Interviewer: What is the target, and where does the binder sit?

Designer: It is dihydrofolate reductase, a folate-metabolism enzyme, from a DPANN archaeon. A nanobody is modelled against a helix and its neighbouring strands and loops. All structures and binding effects here come from computation, not measurement.

Interviewer: The target sequence is: MELVLIAAVAENGAIGRDEIIPWRQTKKDRVKYKADMDRFVELTVPHPVIMGRKTYESIPEKYRPLPGRRNIVLTRDPNFFEEGITVVRSLEEALEIAQHTIPGGNIGFVIGGQEIYELAMPLADRIELTQIHREYEGNKFFPEIDDAWYLLRKERHQDLSFDTYARRGAT

The starting nanobody is: QVQLVESGGGLVQAEGSLRLSCLVSGDVYILLLMGWYRQAPGKQREFVARIFLSGSTNYADSVRGRFTISKDNSKKTLYLQMGSLQPEDTAVYYCRLDYQGNYWGQGTQVTVSS

Folding the sequences together gives this model.
Amino acid sequence: MELVLIAAVAENGAIGRDEIIPWRQTKKDRVKYKADMDRFVELTVPHPVIMGRKTYESIPEKYRPLPGRRNIVLTRDPNFFEEGITVVRSLEEALEIAQHTIPGGNIGFVIGGQEIYELAMPLADRIELTQIHREYEGNKFFPEIDDAWYLLRKERHQDLSFDTYARRGAT
Amino acid sequence: QVQLVESGGGLVQAEGSLRLSCLVSGDVYILLLMGWYRQAPGKQREFVARIFLSGSTNYADSVRGRFTISKDNSKKTLYLQMGSLQPEDTAVYYCRLDYQGNYWGQGTQVTVSS
């Protein structure tokens, strides 16, 4: 299974503020960044998506669970469950479920938050990053993309770019 | 269609034991992730135990050491061995399968008398 980190990040690296995605709060911003939402759906359907509980709860109630994708939610709370999701206690459990998902278990997407990105970074094969061309105040950040990674592709748009990173030096 | 049918519930005295079974029928080739959940009157459904394809298990703290989850892939059957039962274990117990979708059984009543 290919493991992919997918995120939208502000120029300053922010991915969220508390339980809010800053660039989705106004109608103007939602229209301006619609291409990110469309790309997220196009890339992730029908593959399993892996997230922390706070990220799951940040999805508007009418859109969760994310349709057409197995939703795998990491939490240590043994009493948390919801219809239509798979609850696990570790990344290893999440990956086991993801790789056996039919259809789409050939790719697993990590969709946040910060702690889950940090756990998955050492295991990831690819990063699909939407770079927002504006700074936003935030308290949750995407992990540093160090020199183990190189920019494979950049697709520029007026207000954002789609940046694909690949891992260097598979020997 | 995938169906889950629980059995083995009933009335038992405190400190007693029960074994629950869940038979999976229909087009299921692999028991990917299975578990037991329970719901006491007036409470939300809660996790009891789960077993992964690898055989790894998780238990709720309230049942660890007293309950054992297992499966028989050839019989497409999930089990819950419940020991040292207490009145607080009284609930409807539900079998769940995570496969291509999420499937639930109809539940089986477990009643523990003092």

Numbering is sequential, not an antibody scheme, and the parent is the best design so far. Would phenylalanine in place of the binder's Arg50 make a stronger or weaker candidate?

Designer: Weaker, by prediction. This CDR2 arginine hydrogen-bonds to the backbone of target Val87. Phenylalanine cannot, and no reliable pose emerges.

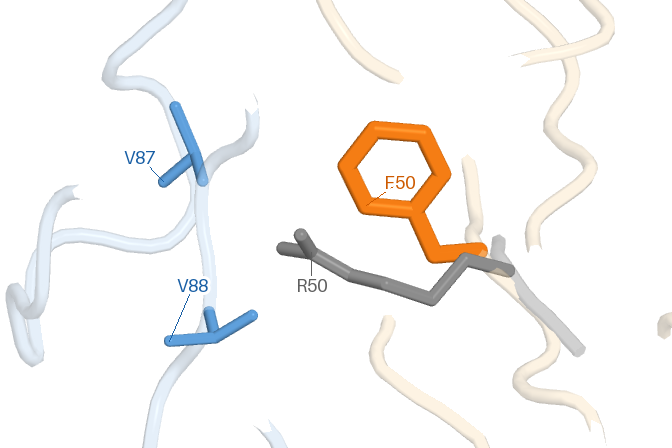
Phenylalanine (orange) in place of binder Arg50 (gray), with target Val87 and Val88 (blue). Each close-up shows one of several predicted models, with close polar atoms joined by dashes; a bond that most other predictions lack is treated as absent in the text.

Interviewer: Tighter or looser binding with leucine in place of Arg50?

Designer: Looser, as modelled, and again the pose is uncertain. Both hydrophobic replacements lose ground, suggesting this position prefers a long polar side chain.

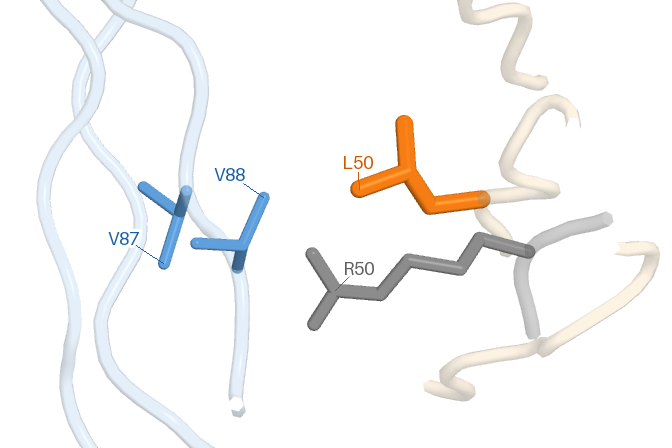
Leucine in place of Arg50, with target Val87 and Val88.

Interviewer: What happens to affinity with tyrosine in place of Gln100, in CDR3?

Designer: Predicted affinity falls. Glutamine rests against target Ile102, whereas tyrosine gives no convincing complex. Its rigid ring may fit poorly.

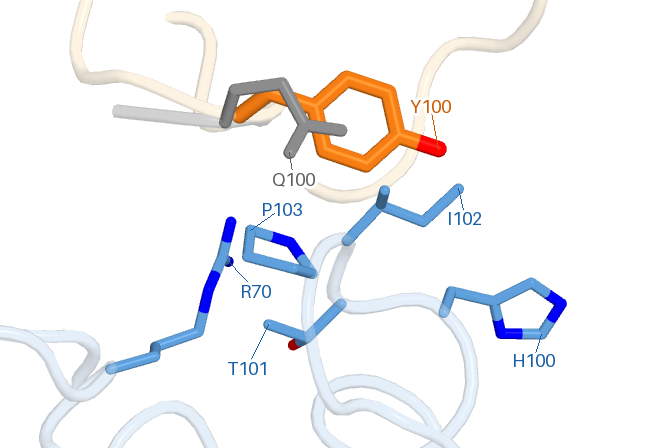
Tyrosine in place of Gln100, with target Arg70 and His100 through Pro103.

Interviewer: Does leucine in place of Arg96 reduce binding?

Designer: No, computed binding holds. The CDR3 arginine's hydrogen bond to the backbone of target Ile85 goes, and leucine makes no lasting contact, so that bond seems dispensable. The parent stays.

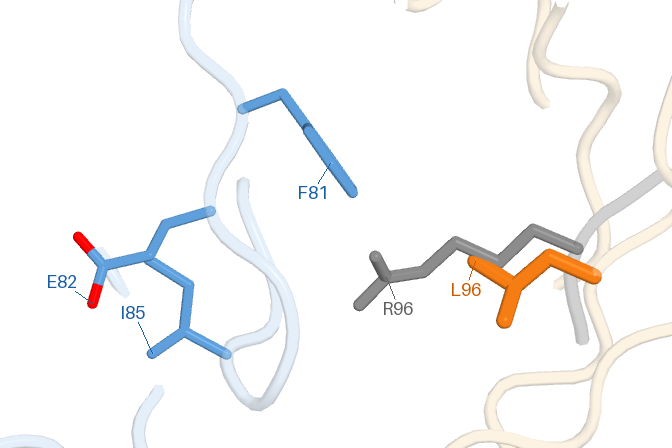
Leucine in place of Arg96, with target Phe81, Glu82 and Ile85.

Interviewer: Is the candidate with isoleucine in place of Thr57 a poorer binder than the parent?

Designer: No, it is predicted to be better and becomes the parent. In CDR2, threonine has no stable contact and isoleucine only grazes target Arg89. Binder Arg96 and Gly101 gain hydrogen bonds to the target's Glu83 backbone and Arg70, respectively, while Arg50 loses its bond to Val87. The benefit is probably indirect.

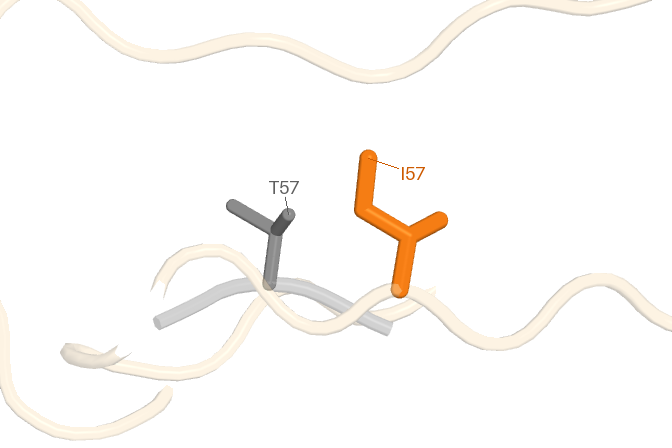
Isoleucine in place of Thr57, with no target residue near enough to draw.

Interviewer: Would you expect histidine in place of Phe52 to destabilise the complex?

Designer: Yes, severely, in the prediction. This CDR2 ring lies against target Val88 and Glu93, and histidine leaves no dependable pose. A smaller, more polar ring presumably covers that surface less well.

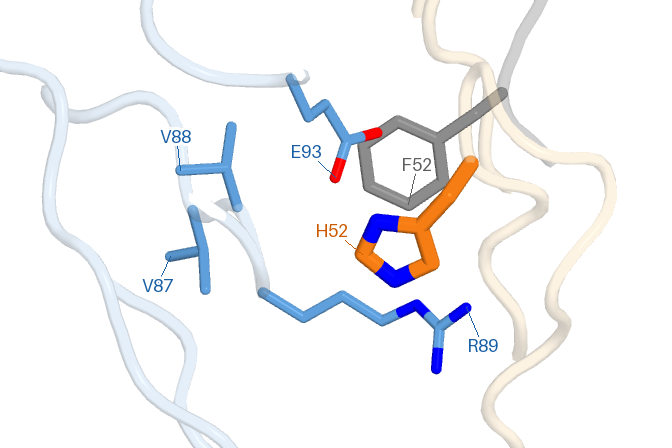
Histidine in place of Phe52, with target Val87, Val88, Arg89 and Glu93.

Interviewer: Stronger or weaker with phenylalanine in place of Leu33?

Designer: Much weaker, the model suggests. The CDR1 leucine meets target Ile97, while phenylalanine cannot be docked with confidence. The space may be too snug for a ring.

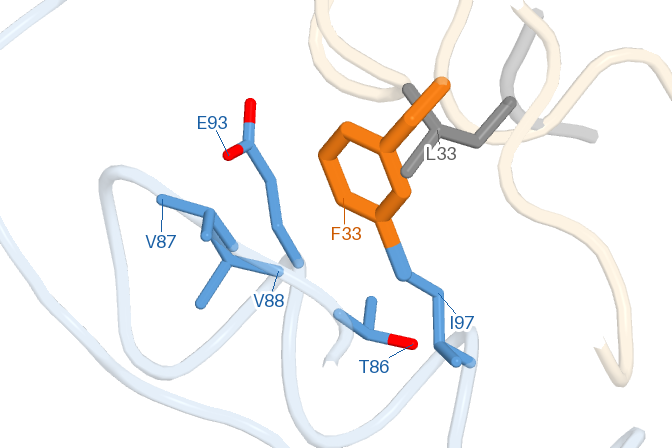
Phenylalanine in place of Leu33, with target Thr86, Val87, Val88, Glu93 and Ile97.

Interviewer: Tighter or looser with threonine in place of Ile30?

Designer: Neither, as computed, so isoleucine stays. It has no steady contact in this parent, and threonine merely brushes target His100, although binder Trp104 gains contact with target Glu83. This CDR1 position seems peripheral.

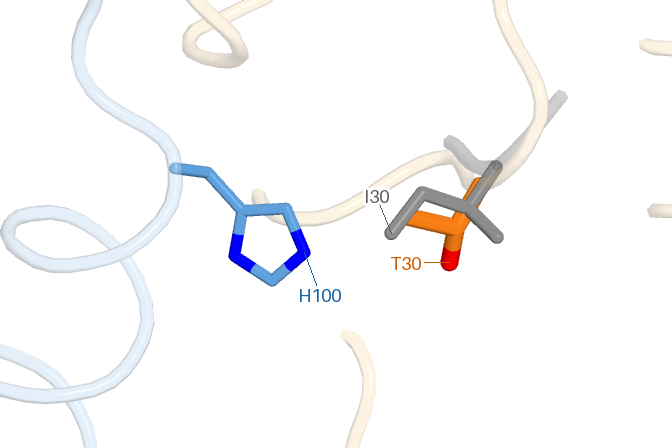
Threonine in place of Ile30, with target His100.

Interviewer: What does threonine in place of Asn58 do to affinity?

Designer: Modelled affinity falls. Both residues touch target Arg89 from CDR2, and threonine adds a hydrogen bond to it. Other bonds appear too, but binder Arg45 and Arg96 lose their salt bridge and backbone hydrogen bond with target Glu83. Those losses may outweigh the gains.

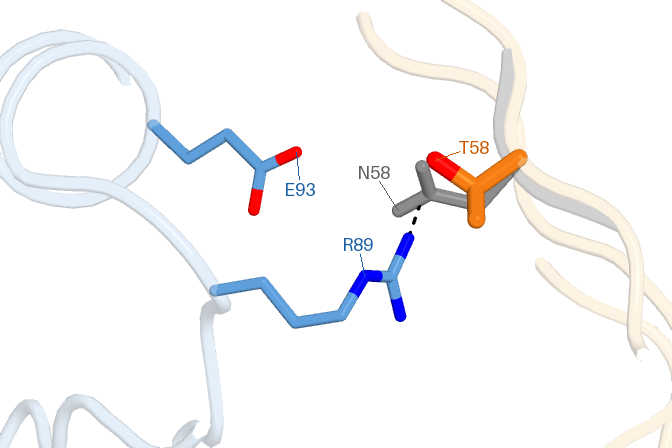
Threonine in place of Asn58, with target Arg89 and Glu93 and the old binder laid onto the new pose.

Interviewer: Does tryptophan in place of Tyr99 reduce binding?

Designer: No, predicted binding holds, and tyrosine stays. This CDR3 position hydrogen-bonds to target Arg70 through its backbone, which works with either ring.

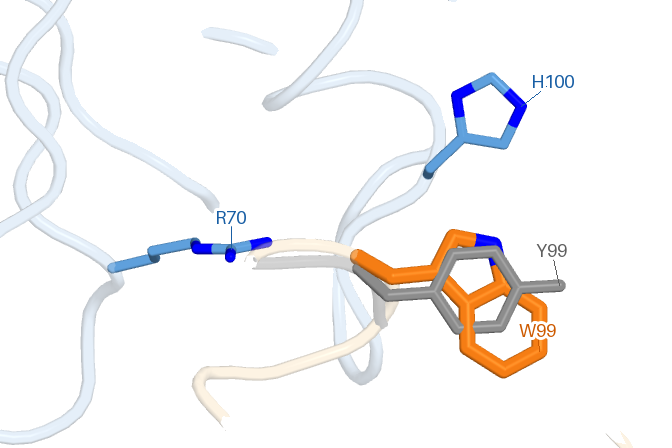
Tryptophan in place of Tyr99, with target Arg70 and His100.

Interviewer: Is the candidate with asparagine in place of Leu53 a poorer binder?

Designer: No, it is predicted to be far better, and is the new parent. Leucine presses against target Glu96, which asparagine hardly reaches. Neighbouring Phe52 trades target Val88 for Glu96 and Ile97, and binder Tyr99 gains target His100. Removing a greasy group beside a charge may let CDR2 settle better on the helix.

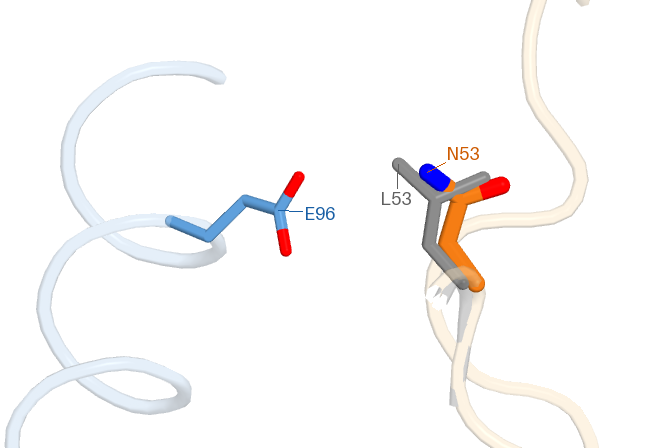
Asparagine in place of Leu53, with target Glu96.

Interviewer: Would proline in place of Gln100 destabilise the complex?

Designer: Yes, it is expected to, badly. Glutamine now both touches target Ile102 and shares a backbone-to-backbone hydrogen bond with it. Proline lacks an amide hydrogen and restricts the loop, which may explain why no credible pose remains.

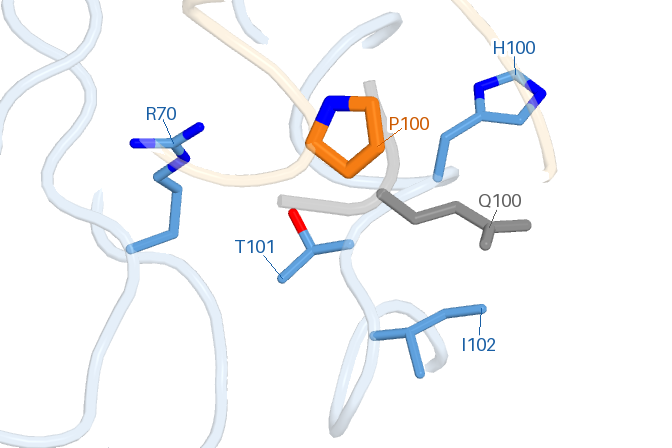
Proline in place of Gln100, with target Arg70, His100, Thr101 and Ile102.

Interviewer: Stronger or weaker with aspartate in place of Tyr99?

Designer: Far weaker, by prediction. The backbone bond to target Arg70 survives, but packing against target His100 does not. Binder Leu32 and Tyr37 also lose target Glu96 and Phe81, and new hydrogen bonds elsewhere do not compensate. Since tryptophan was tolerated, an aromatic surface probably matters.

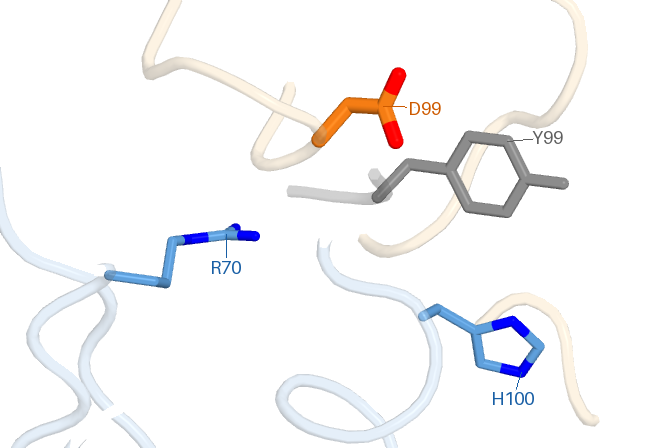
Aspartate in place of Tyr99, with target Arg70 and His100.

Interviewer: Tighter or looser with asparagine in place of Ser56?

Designer: Much looser, as modelled. The CDR2 serine skims target Glu93, and asparagine hydrogen-bonds to it. But binder Phe52 swaps target Glu96 for Val88, while Asp98 and Tyr99 lose their packing on target Thr86 and His100. The new bond may pull the binder out of position.

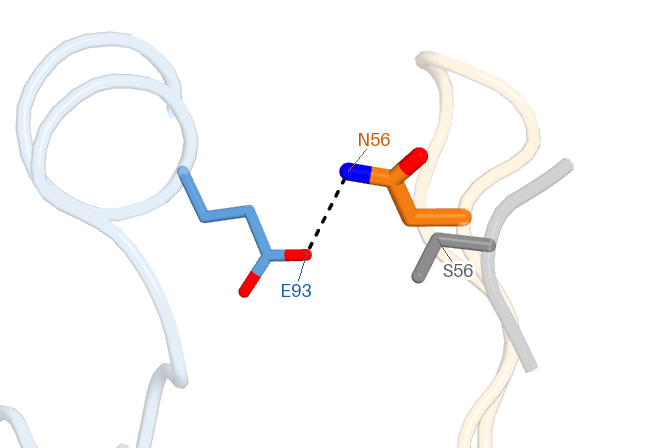
Asparagine in place of Ser56, with target Glu93.

Interviewer: What happens to affinity with glutamine in place of Asp98?

Designer: Computed affinity falls sharply. The CDR3 aspartate sits against target Thr86, and glutamine yields no trustworthy pose. Either the added length or the lost charge near target Arg70 could be responsible.

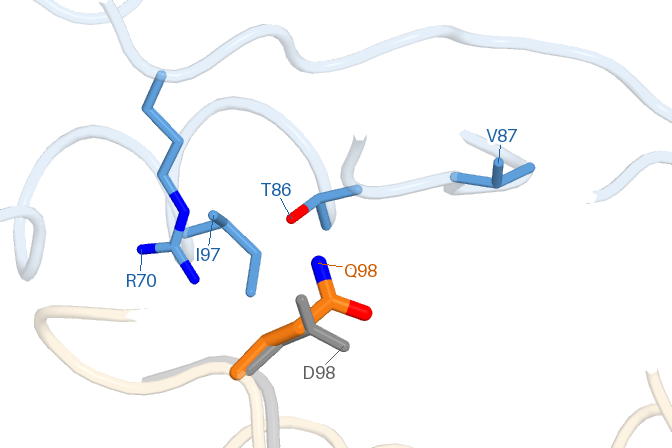
Glutamine in place of Asp98, laid onto the earlier pose, with target Arg70, Thr86, Val87 and Ile97.

Interviewer: Does arginine in place of Gln100 reduce binding?

Designer: Yes, predicted binding drops steeply. Arginine touches target Pro103 but gives up both the packing and backbone bond with target Ile102. Binder Phe52, Tyr99 and Asn102 also lose contacts. With tyrosine and proline faring poorly too, glutamine seems particularly suited to holding CDR3 against that loop.

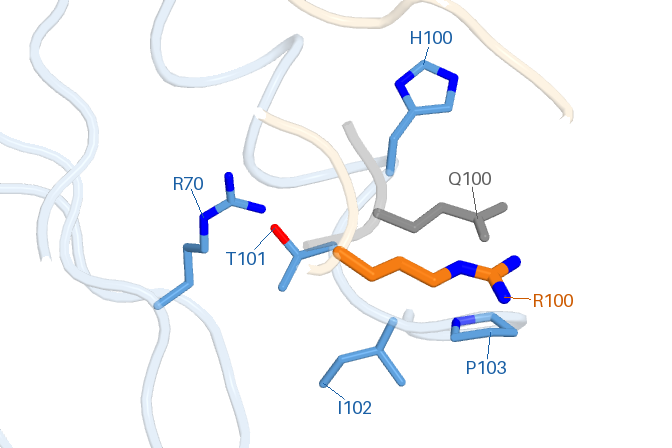
Arginine in place of Gln100, with target Arg70 and His100 through Pro103.

Interviewer: Is the candidate with glutamine in place of Phe52 a poorer binder?

Designer: Yes, poorer in the model. The ring spans target Glu93, Glu96 and Ile97. Glutamine keeps only Glu93, albeit with a hydrogen bond, and binder Tyr99 loses target His100. As with histidine, polarity seems a poor exchange for broad hydrophobic contact.

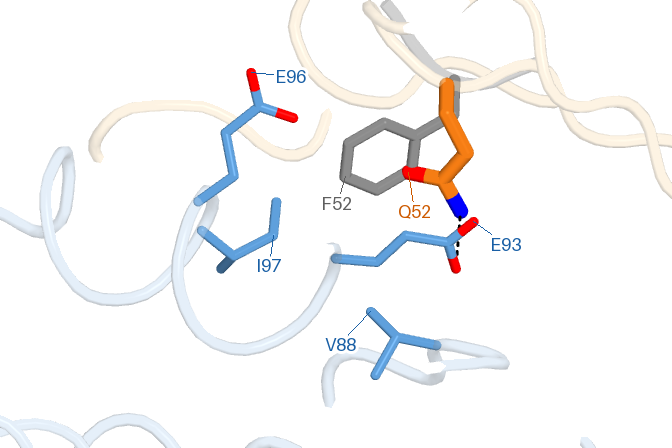
Glutamine in place of Phe52, with target Val88, Glu93, Glu96 and Ile97.

Interviewer: Would phenylalanine in place of Gly101 destabilise the complex?

Designer: No, the complex is predicted to be stabilised, and the substitution is kept. This CDR3 position retains its backbone bond to target Arg70 and adds packing against target Ile102, plausibly covering hydrophobic surface that glycine cannot reach.

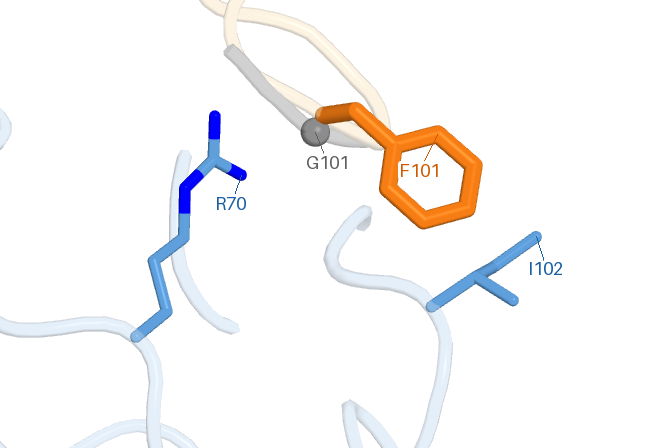
Phenylalanine in place of Gly101, with target Arg70 and Ile102.

Interviewer: Which design is best overall?

Designer: That one, with isoleucine in place of Thr57, asparagine in place of Leu53 and phenylalanine in place of Gly101. It is predicted to bind far better than the start, with a confidently modelled interface.

Its sequence is: QVQLVESGGGLVQAEGSLRLSCLVSGDVYILLLMGWYRQAPGKQREFVARIFNSGSINYADSVRGRFTISKDNSKKTLYLQMGSLQPEDTAVYYCRLDYQFNYWGQGTQVTVSS

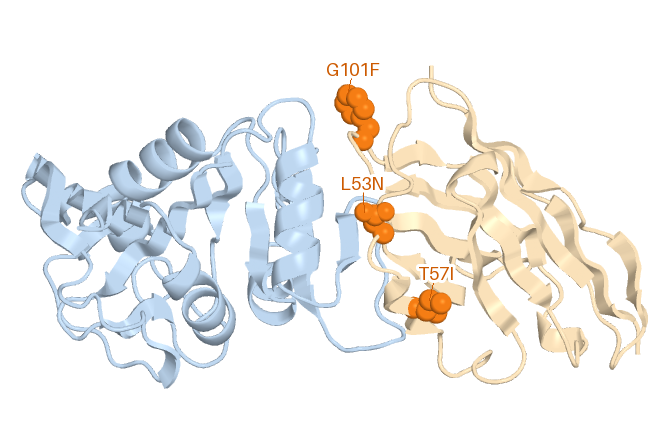
The final complex, target pale blue and binder pale orange, with side chains that differ from the start as orange spheres.

Interviewer: So what does this target want from a binder?

Designer: The predictions favor hydrophobic cover for the helix bearing Glu93, Glu96, Ile97 and His100, supplied by the binder's Leu32, Leu33, Phe52 and an aromatic residue at 99. In CDR3, they favor short, acidic Asp98 against target Thr86, backbone bonds to target Arg70, and Gln100 and Phe101 against target Ile102.

In CDR2, they favor small Ser56, polar Asn53 and Asn58, hydrophobic Ile57, and Arg50, which ends up salt-bridged to target Glu93. Framework Tyr37, Phe47 and Trp104 cover target Phe81, and Arg45 pairs with target Glu83, though no substitution tests these.

They disfavor a ring at binder position 33, hydrophobic replacements at 50, polar ones at 52, aspartate at 99, changes to Asp98 or Gln100, and extra hydrogen bonds gained at the expense of existing contacts.